# Redesigning a minibinder against a bacterial pyridoxamine 5'-phosphate oxidase N-terminal domain-containing protein

Target sequence: MSDKAFIDKFLSEVRVCRFSVTRKDGGQLIRPIWYIWEDGKFLISTKVSGVHTRIVRRNPNISVCVDKDTRPYAAVVCEGVVELVEGVGKDHDLIGRCARRYLPPDMAEKFMAGPVAQVERVRFVVHPKRWTVWDQGAAPPFAARAGVYA

Starting binder sequence: MKYLLEVQIGEVKKTYELDSDDAEQLKSVIKEIKDIIKEVLGEEFAEDIETDDDDSPEELLEFIKDIVKEYGGFEGSKASLIEI

Folding the sequences together gives this model.
């Protein structure tokens, strides 16, 4: 059972993603960001004036990595294209879902009442193009299947 | 084109007459606003405000519009950009 089933399960577990964008000079900028995995897409709510937003407006090709930092290690890497959804106001619908996913209920309430939740946002809808899956905990030989030997 | 930019972050209020074709002026104004945001609101608000050396005037003006959008609706701040 398939990389798709593993990807769906792994991305539904509570982990931040590492979201990579490409600057004008070809340099890579990577930031940890909250996401929702839904209908085969990453949903990200971020500040309209953020550096990621500026870069994505120019170059929507991105990479997303989600990994497990305890043994046995696992990771999902996605190369995808961002669809920018503008005019979402504070995007409390999506950023609220993120807050409840990543924070205990009382902290999610405090976050949503706090200043970071009061900024104008844009939504990134990430459409996947290519996947790389690594699961050290899978039946042997996992490393041969994933091609990764650290 | 000429614009009047008004920004208030907490108690700090600034007014700028912008020339939308003057990239160096626009970068300087963005930097000053970033520094005010950092001092008044903290690094988590300011850390993502960056310009590139080869940003065009059009890209810089669009960035200023985004900053105005973000801080114009934010409690404890005001911002507006009006063509003059």
């Amino acid at each position: 059972m398939s990389d798709k089933a593993f990807i769906d399960k792994f991305l539904s577990e509570v982990r931040v993603c590492r979201f990579s964008v490409t600057r004008k000079d070809g340099g890579q900028l990577i930031r940890p960001i909250w996401y929702i995995w839904e209908d085969g897409k990453f949903l990200i709510s971020t500040k309209v004036s953020g550096v990621h937003t500026r870069i994505v407006r120019r170059n929507p090709n991105i990479s997303v990595c989600v990994d497990k930092d305890t043994r046995p290690y696992a990771a999902v890497v996605c190369e995808g294209v961002v669809e920018l959804v503008e005019g979402v106001g504070k995007d409390h619908d999506l950023i609220g879902r993120c807050a409840r996913r990543y924070l205990p209920p009382d902290m999610a309430e405090k976050f949503m009442a706090g200043p970071v939740a009061q900024v104008e946002r844009v939504r990134f809808v990430v459409h996947p193009k290519r996947w790389t899956v690594w699961d050290q905990g899978a039946a042997p030989p996992f490393a041969a299947r994933a091609g990764v030997y650290a | 084109m000429k614009y009047l930019l008004e920004v208030q972050i907490g108690e700090v209020k600034k007014t700028y007459e912008l020339d939308s074709d003057d990239a160096e002026q626009l970068k300087s104004v963005i930097k000053e606003i970033k520094d005010i945001i950092k001092e008044v609101l903290g690094e988590e608000f300011a850390e993502d405000i960056e310009t590139d050396d080869d940003d065009s005037p059009e890209e810089l003006l669009e960035f200023i519009k985004d900053i105005v959008k973000e801080y114009g609706g934010f409690e404890g701040s005001k911002a507006s950009l009006i063509e003059i």

All structures and effects described here are model predictions, and none has been tested by experiment.

## 1. E44L + F63V + D66P

In the starting binder, loop residue E44 makes a backbone hydrogen bond to target K47. On the binder's second helix, F63 packs against target S49 and R54, while D66 contacts target V48 and S49 and forms a salt bridge with R57. The mutant is a poorer predicted binder, and the start remains the current lead. The model cannot place it reliably. Proline may distort the helix, although the changes cannot be separated.

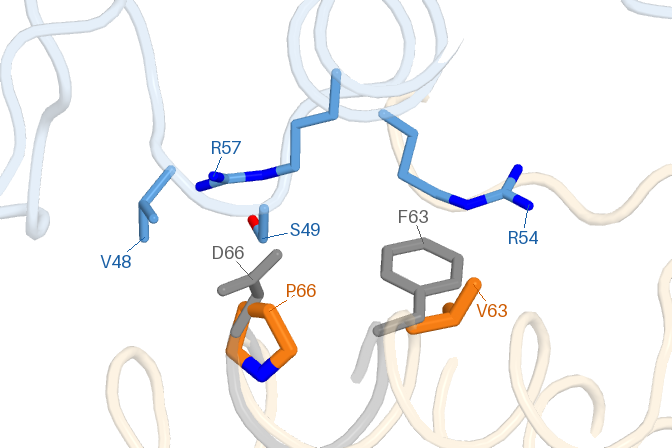
D66P and F63V near target V48, S49, R54 and R57, with old side chains gray, new ones orange and target residues blue. Only one of the repeated predictions is pictured each time, with dashes for its possible hydrogen bonds; the text follows the consensus of the predictions, so the two can differ.

## 2. F63M + K69I + E70D

Besides F63, this mutant alters binder K69, which lies against target V48 and E120, and binder E70, which hydrogen-bonds to target S49 and packs on it, V48 and V119. Computed binding goes down, and the changes are dropped. No dependable pose emerges; the shorter aspartate may struggle to reach S49.

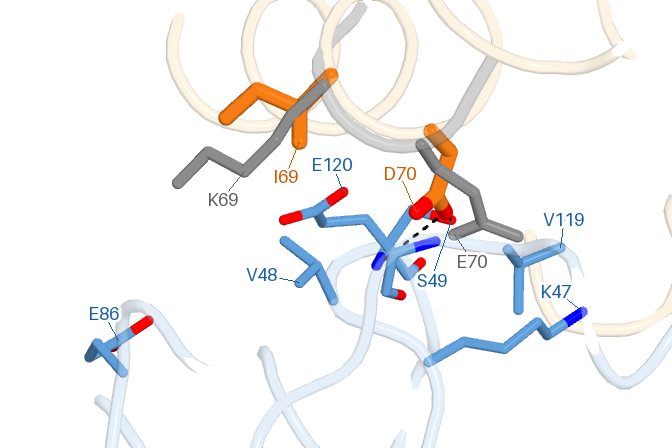
E70D and K69I beside target V48, S49, V119 and E120.

## 3. E6K + F45K + E70K

Binder E6, on the first strand, has no lasting target contact, whereas loop residue F45 rests on target P115 and V119, and E70 bonds to target S49. By the model, the mutant is far less likely to bind, and it is discarded. Its placement is uncertain, but added lysines plausibly suit neither the nonpolar patch nor the basic surface nearby.

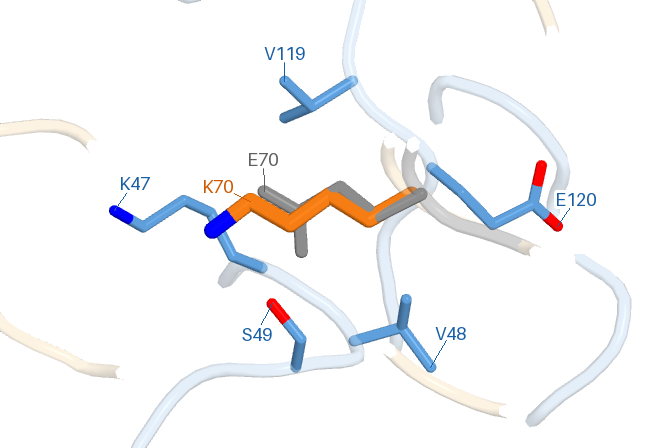
E70K, with the mutant laid onto the earlier design's pose, near target K47, S49, V119 and E120.

## 4. F45V + D52E

Binder F45 covers target P115 and V119, while D52, also in a loop, only grazes target R23. The pair is predicted to boost binding and becomes the current lead. V45 packs on target P115 and V116, and its backbone bonds to K47. E52 reaches target I55 and forms a salt bridge with R58, probably thanks to its extra methylene. Binder Y71 also gains contact with target V119. Either change could carry the improvement.

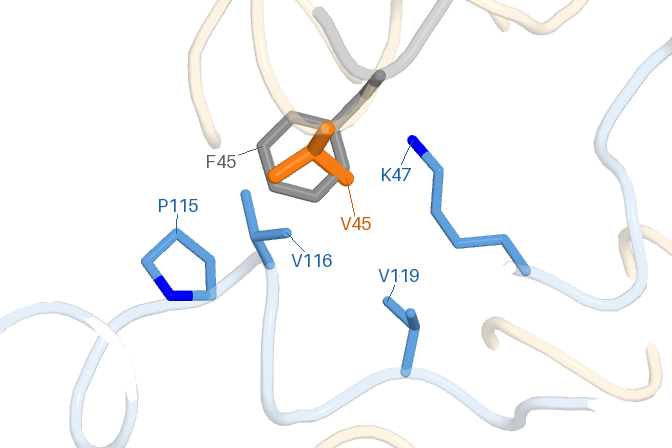
F45V among target K47, P115, V116 and V119.

## 5. E70Q

Binder E70 hydrogen-bonds to the side chain and backbone of target S49 and packs on V119. Computed binding goes up with this single change, which is carried forward. Q70 keeps those interactions and adds packing on target V48, S49 and E120, although binder V45 loses its bond to target K47. The amide preserves glutamate's reach without its charge, which probably eases the approach to the acidic E120.

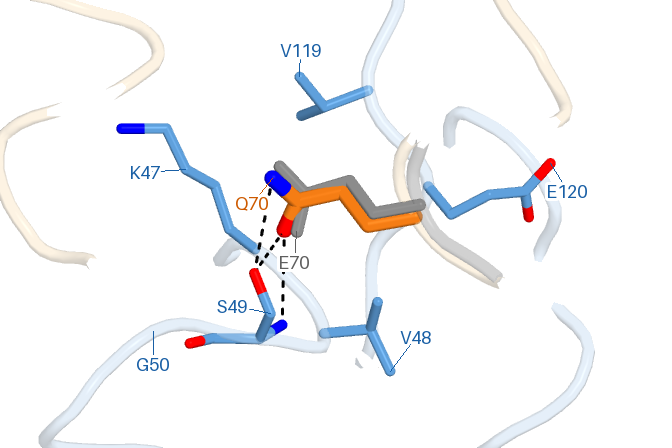
E70Q beside target V48, S49, V119 and E120.

## 6. E52Y + F74G

Binder E52 pairs with target R23 and R58 and touches I55; F74, in the loop after the second helix, packs on target P115, Q118 and V119. The result is a poorer predicted binder and is not kept. Y52 lies against target R23 and V51 but cannot form salt bridges, and G74 makes no lasting contact. Both lost charge pairing and lost packing may contribute.

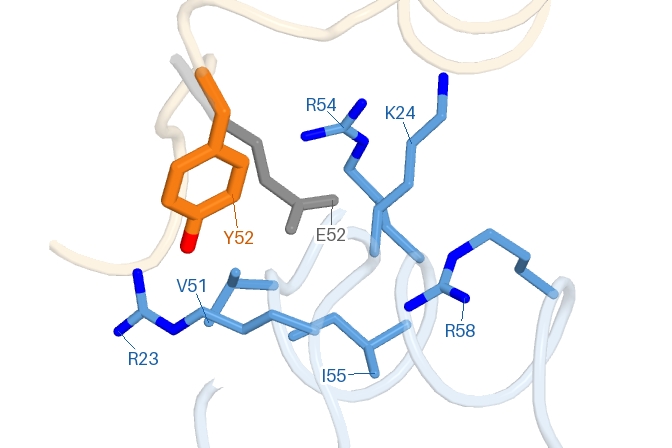
E52Y near target R23, V51, I55 and R58.

## 7. D48Q + D66S + G73N

Binder loop residue D48 forms a salt bridge with target K47, packs on G50 and bonds backbone to backbone with V51. Binder D66 touches target S49, and G73 has no steady partner. These changes are predicted to diminish binding, so the current lead stands. Q48 keeps the backbone bond and reaches target R31 and H52, but the salt bridge is gone. S66 still touches target S49, and N73 brushes K90 and E120. Removing acids from a basic interface is one plausible cost.

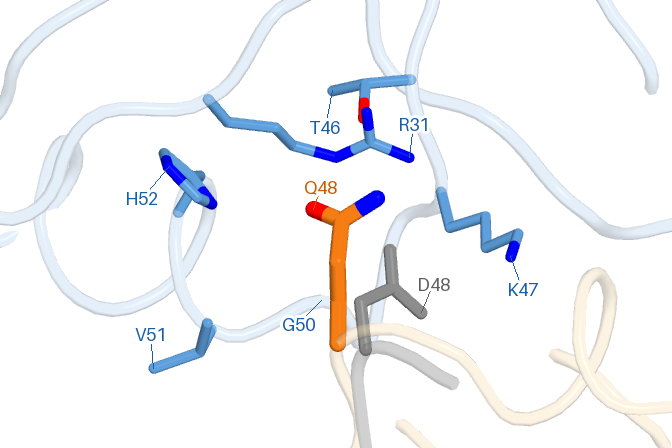
D48Q among target R31, K47, G50, V51 and H52.

## 8. E44V + K69A + F74R

Binder E44 contacts target K47 and V116, K69 skims target V48, E86 and E120, and F74 covers target P115, Q118 and V119. Computed binding falls sharply, and the mutant is rejected. V44 retains the old contacts and A69 still skims target E120, but R74 only grazes Q118. The likeliest explanation is that a charged side chain substitutes poorly on this largely nonpolar patch.

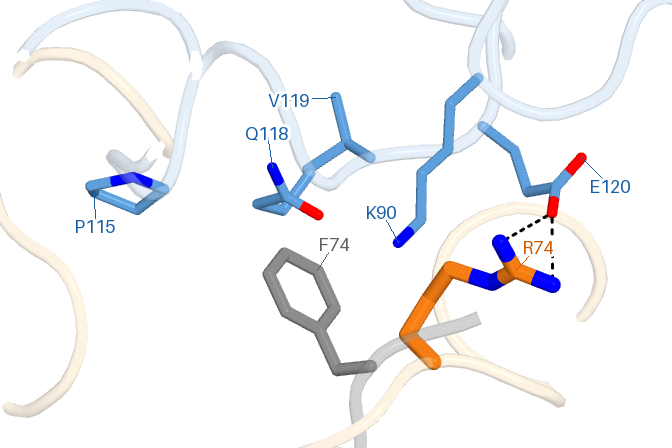
F74R near target P115, Q118 and V119.

## 9. T51I + F74V + S77V

Binder loop residue T51 lightly touches target R54, F74 sits on target P115, Q118 and V119, and S77, on the third strand, has no regular contact. This is a much better predicted binder, and it becomes the current lead. I51 and V77 add no contacts, while V74 keeps target Q118 and V119. Binder Q70 gains packing on target K47 and a backbone-to-backbone bond with E120. A smaller nonpolar residue at 74 may let the helix settle closer, though the other changes could help by stabilizing the binder.

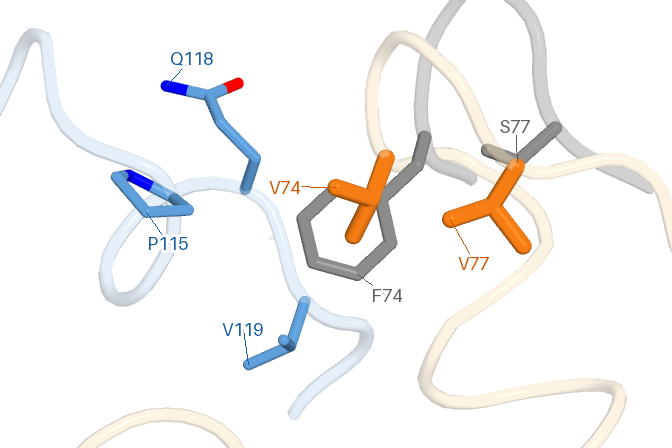
F74V and S77V, with target P115, Q118 and V119.

## 10. D48E + E52D + Q70N

Binder D48 pairs with target K47, E52 pairs with target R23 and R58, and Q70 bonds to target V48, S49 and E120. The model finds the mutant far less likely to bind, and it is set aside. E48 switches its salt bridge to target R31, and D52 merely brushes target R23 and R54. N70 keeps most of its bonding but loses the target's S49 backbone and its packing on K47. Since the charges are unchanged, side-chain length appears to matter.

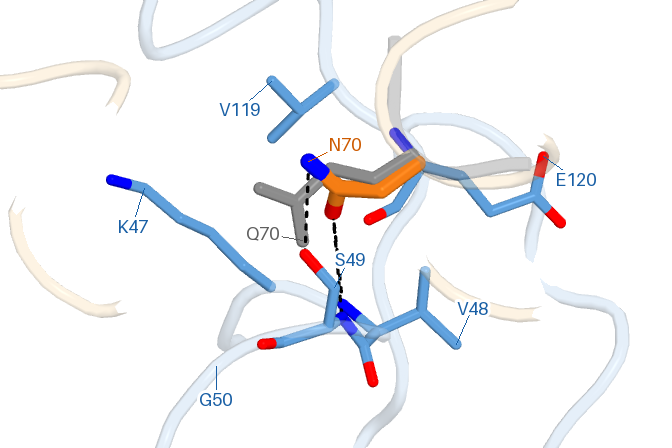
Q70N beside target K47, V48, S49 and E120.

## 11. E47K + I51M + E52Q

In the binder's loop, E47 and I51 make only glancing contact with target K47 and R54, respectively, while E52 bridges to target R23 and R58. The changes are predicted to diminish binding greatly and are not retained. Binder K47 has no steady partner, M51 stays marginal, and Q52 only hydrogen-bonds to target R23. Binder E44, D48 and E50 also lose interactions, suggesting that a less acidic loop sits poorly on this surface.

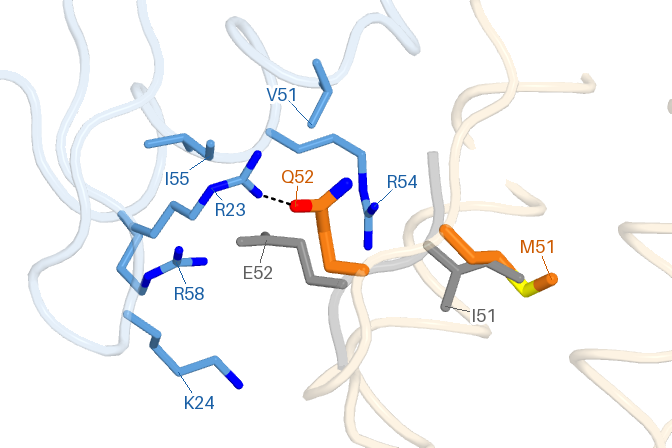
E52Q and I51M near target R23, R54 and R58.

## 12. E59W + G73L

Binder E59, on the second helix, forms a salt bridge with target K24, and G73 just reaches target K90 and Q118. Computed binding drops steeply, leaving the current lead in place. The model finds no convincing arrangement for the complex. Tryptophan cannot replace the charge pair, and leucine may crowd the loop.

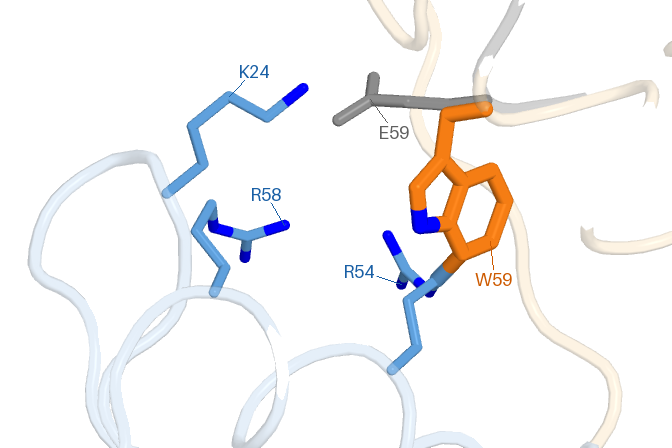
E59W near target K24, R54 and R58.

## 13. E44K + E59K + D66T

Binder E44 contacts target K47 and V116, E59 pairs with target K24, and D66 touches target S49 and pairs with R57. This mutant is a far poorer predicted binder and is discarded. Its docking is unresolved, but replacing three acids, two with lysine, would be expected to repel the target's basic residues.

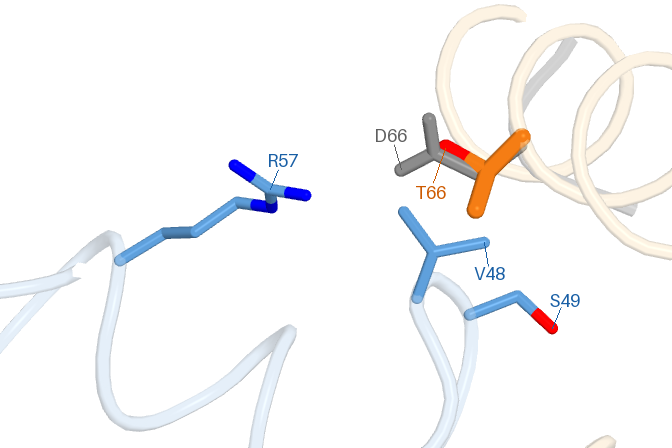
D66T, with the mutant superposed on the earlier design's pose, near target V48, S49 and R57.

## 14. D53E + E62Q + F63L

Binder D53, in the loop, and E62, on the second helix, lack steady contacts; F63 packs on target S49 and R54. By the model, the mutant is more likely to bind, and it takes over as the current lead. L63 retains only target R54, Q62 touches nothing consistently, and E53 approaches the like-charged target D25. Binder E52 gains a salt bridge with target R54, while binder D54 loses one with target K24. These mixed shifts do not clearly explain the gain.

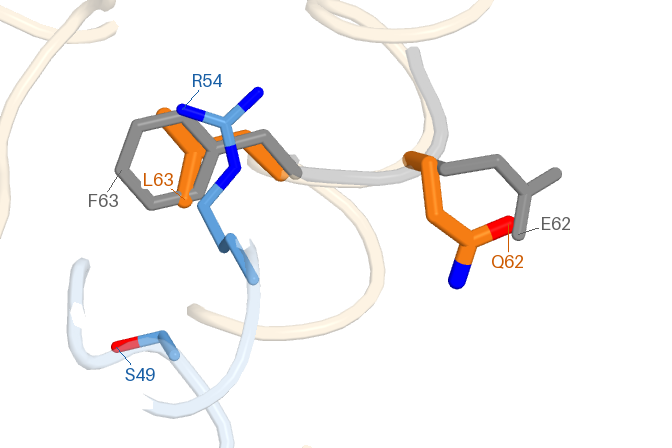
F63L and E62Q, with target S49 and R54.

## 15. D55W + D66H

Binder loop residue D55 forms salt bridges with target K24 and R54, and D66 rests on target V48 and S49. Computed binding goes down substantially, so neither change is kept. W55 only packs on target R54, H66 extends to target R57, and binder E52 loses its bridge to target R58. Ring packing apparently cannot make up for the lost charge pairs.

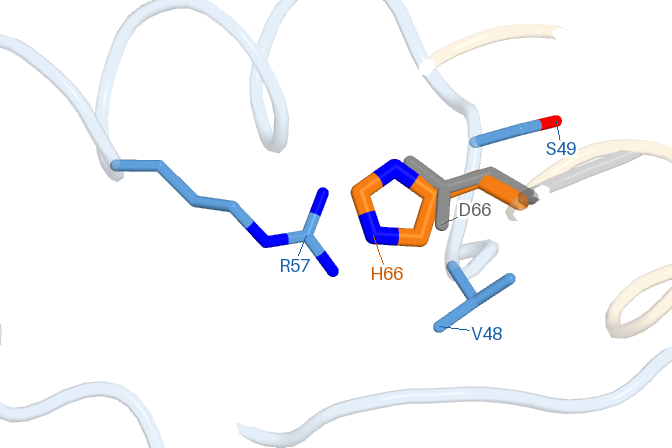
D66H beside target V48, S49 and R57.

## 16. V29T + I33V + E83K

Binder V29 and I33 lie on the first helix and E83 on the third strand, none in steady contact with the target. Predicted binding is about the same, and the current lead is retained. The replacements make no contacts either, which probably explains the tolerance.

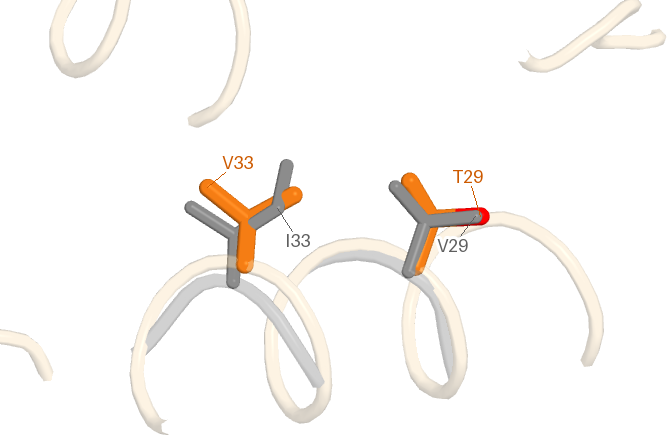
V29T and I33V, with no target residue close enough to be drawn.

## 17. V29T + L61I + E83K

Here V29 and E83 are changed with binder L61, a second-helix residue that likewise has no steady target partner. The mutant is about as likely to bind, by the model, and is not adopted. The new side chains stay off the interface. Binder E52 gains target R23 and I55, and Q70 loses packing on target S49, with no evident net effect.

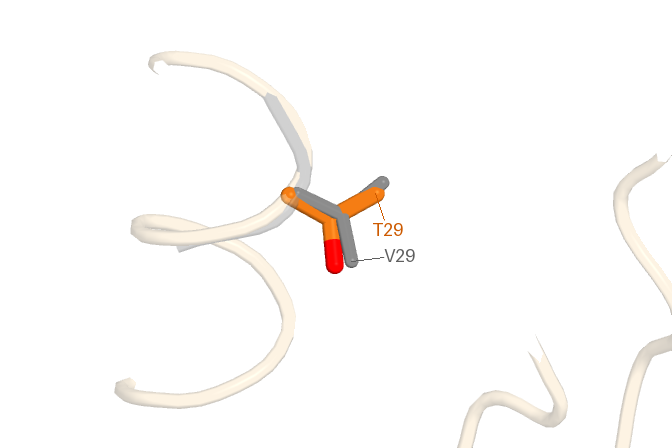
V29T, with no target residue near enough to show.

## 18. E59Q + D66E + G73A

Binder E59 pairs with target K24, D66 packs on target V48 and S49, and G73 grazes target K90 and Q118. The combination is predicted to diminish binding and is dropped. Q59 reduces the salt bridge to a hydrogen bond, E66 adds a bridge to target R57, and A73 remains peripheral. The new bridge seems not to offset the loss of charge at 59 or of glycine's flexibility at 73.

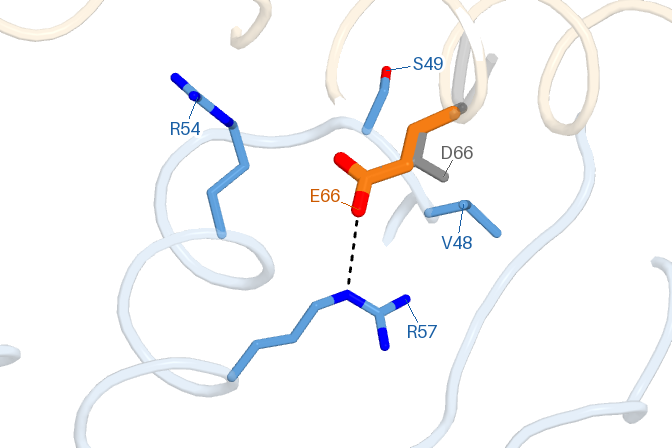
D66E near target V48, S49, R54 and R57.

## 19. E52D + D66F + Q70N

Binder E52 bridges to target R54 and R58, D66 touches target V48 and S49, and Q70 bonds to target V48, S49 and E120. The mutant is a much poorer predicted binder and is rejected. D52 pairs with target R23 instead, F66 adds packing on target R57, and N70 again loses target K47 and the S49 backbone. Shortened reach is a likely cause, but E52D and Q70N are never tested apart.

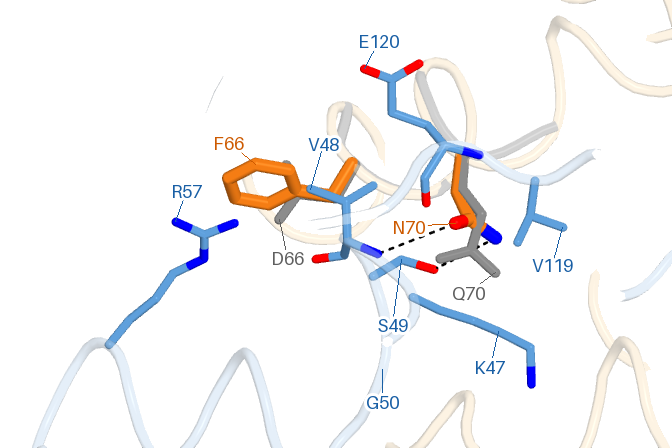
Q70N and D66F among target K47, V48, S49, R57 and E120.

## The resulting design and the target's preferences

The best design is mutant 14, which carries F45V + T51I + D52E + D53E + E62Q + F63L + E70Q + F74V + S77V. It is a far better predicted binder than the start, and the model is confident of its interface.

Final binder sequence: MKYLLEVQIGEVKKTYELDSDDAEQLKSVIKEIKDIIKEVLGEEVAEDIEIEEDDSPEELLQLIKDIVKQYGGVEGVKASLIEI

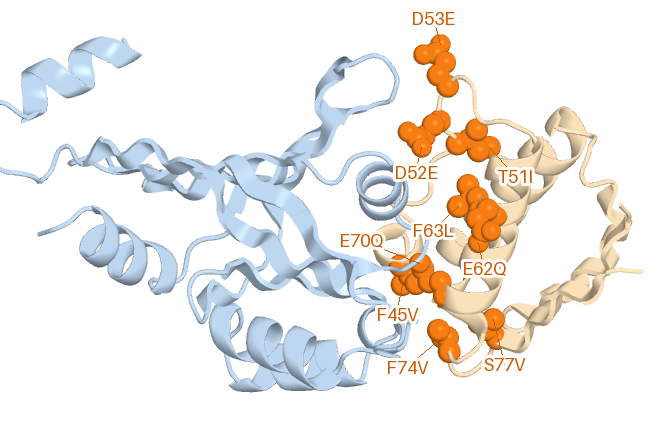
The whole final complex, with the target pale blue, the binder pale orange and side chains that differ from the start as orange spheres.

The predictions favor an acidic binder surface facing the target's lysines and arginines. Binder D48 pairs with target R31 and K47, E50 with R23, E52 with R54 and R58, D55 with K24 and R54, and E59 with K24. Length also seems to count, with aspartate preferred at 48 and glutamate at 52.

At binder position 70, the predictions favor glutamine, long and neutral, bonding to target V48, S49 and E120; this is the only change whose benefit is isolated. Modest nonpolar side chains suit the neighboring patch, with binder V45 on target P115 and V74 on Q118 and V119, supported by Y71. Leucine at binder position 63 serves against target R54.

The model's results argue against neutralizing or reversing the interface acids, shortening binder residues 52 and 70, or placing a charge at 45 or 74. Every mutant that replaces binder E44, D66, K69 or G73 also fares worse, though always alongside other changes, so keeping these residues is the cautious choice.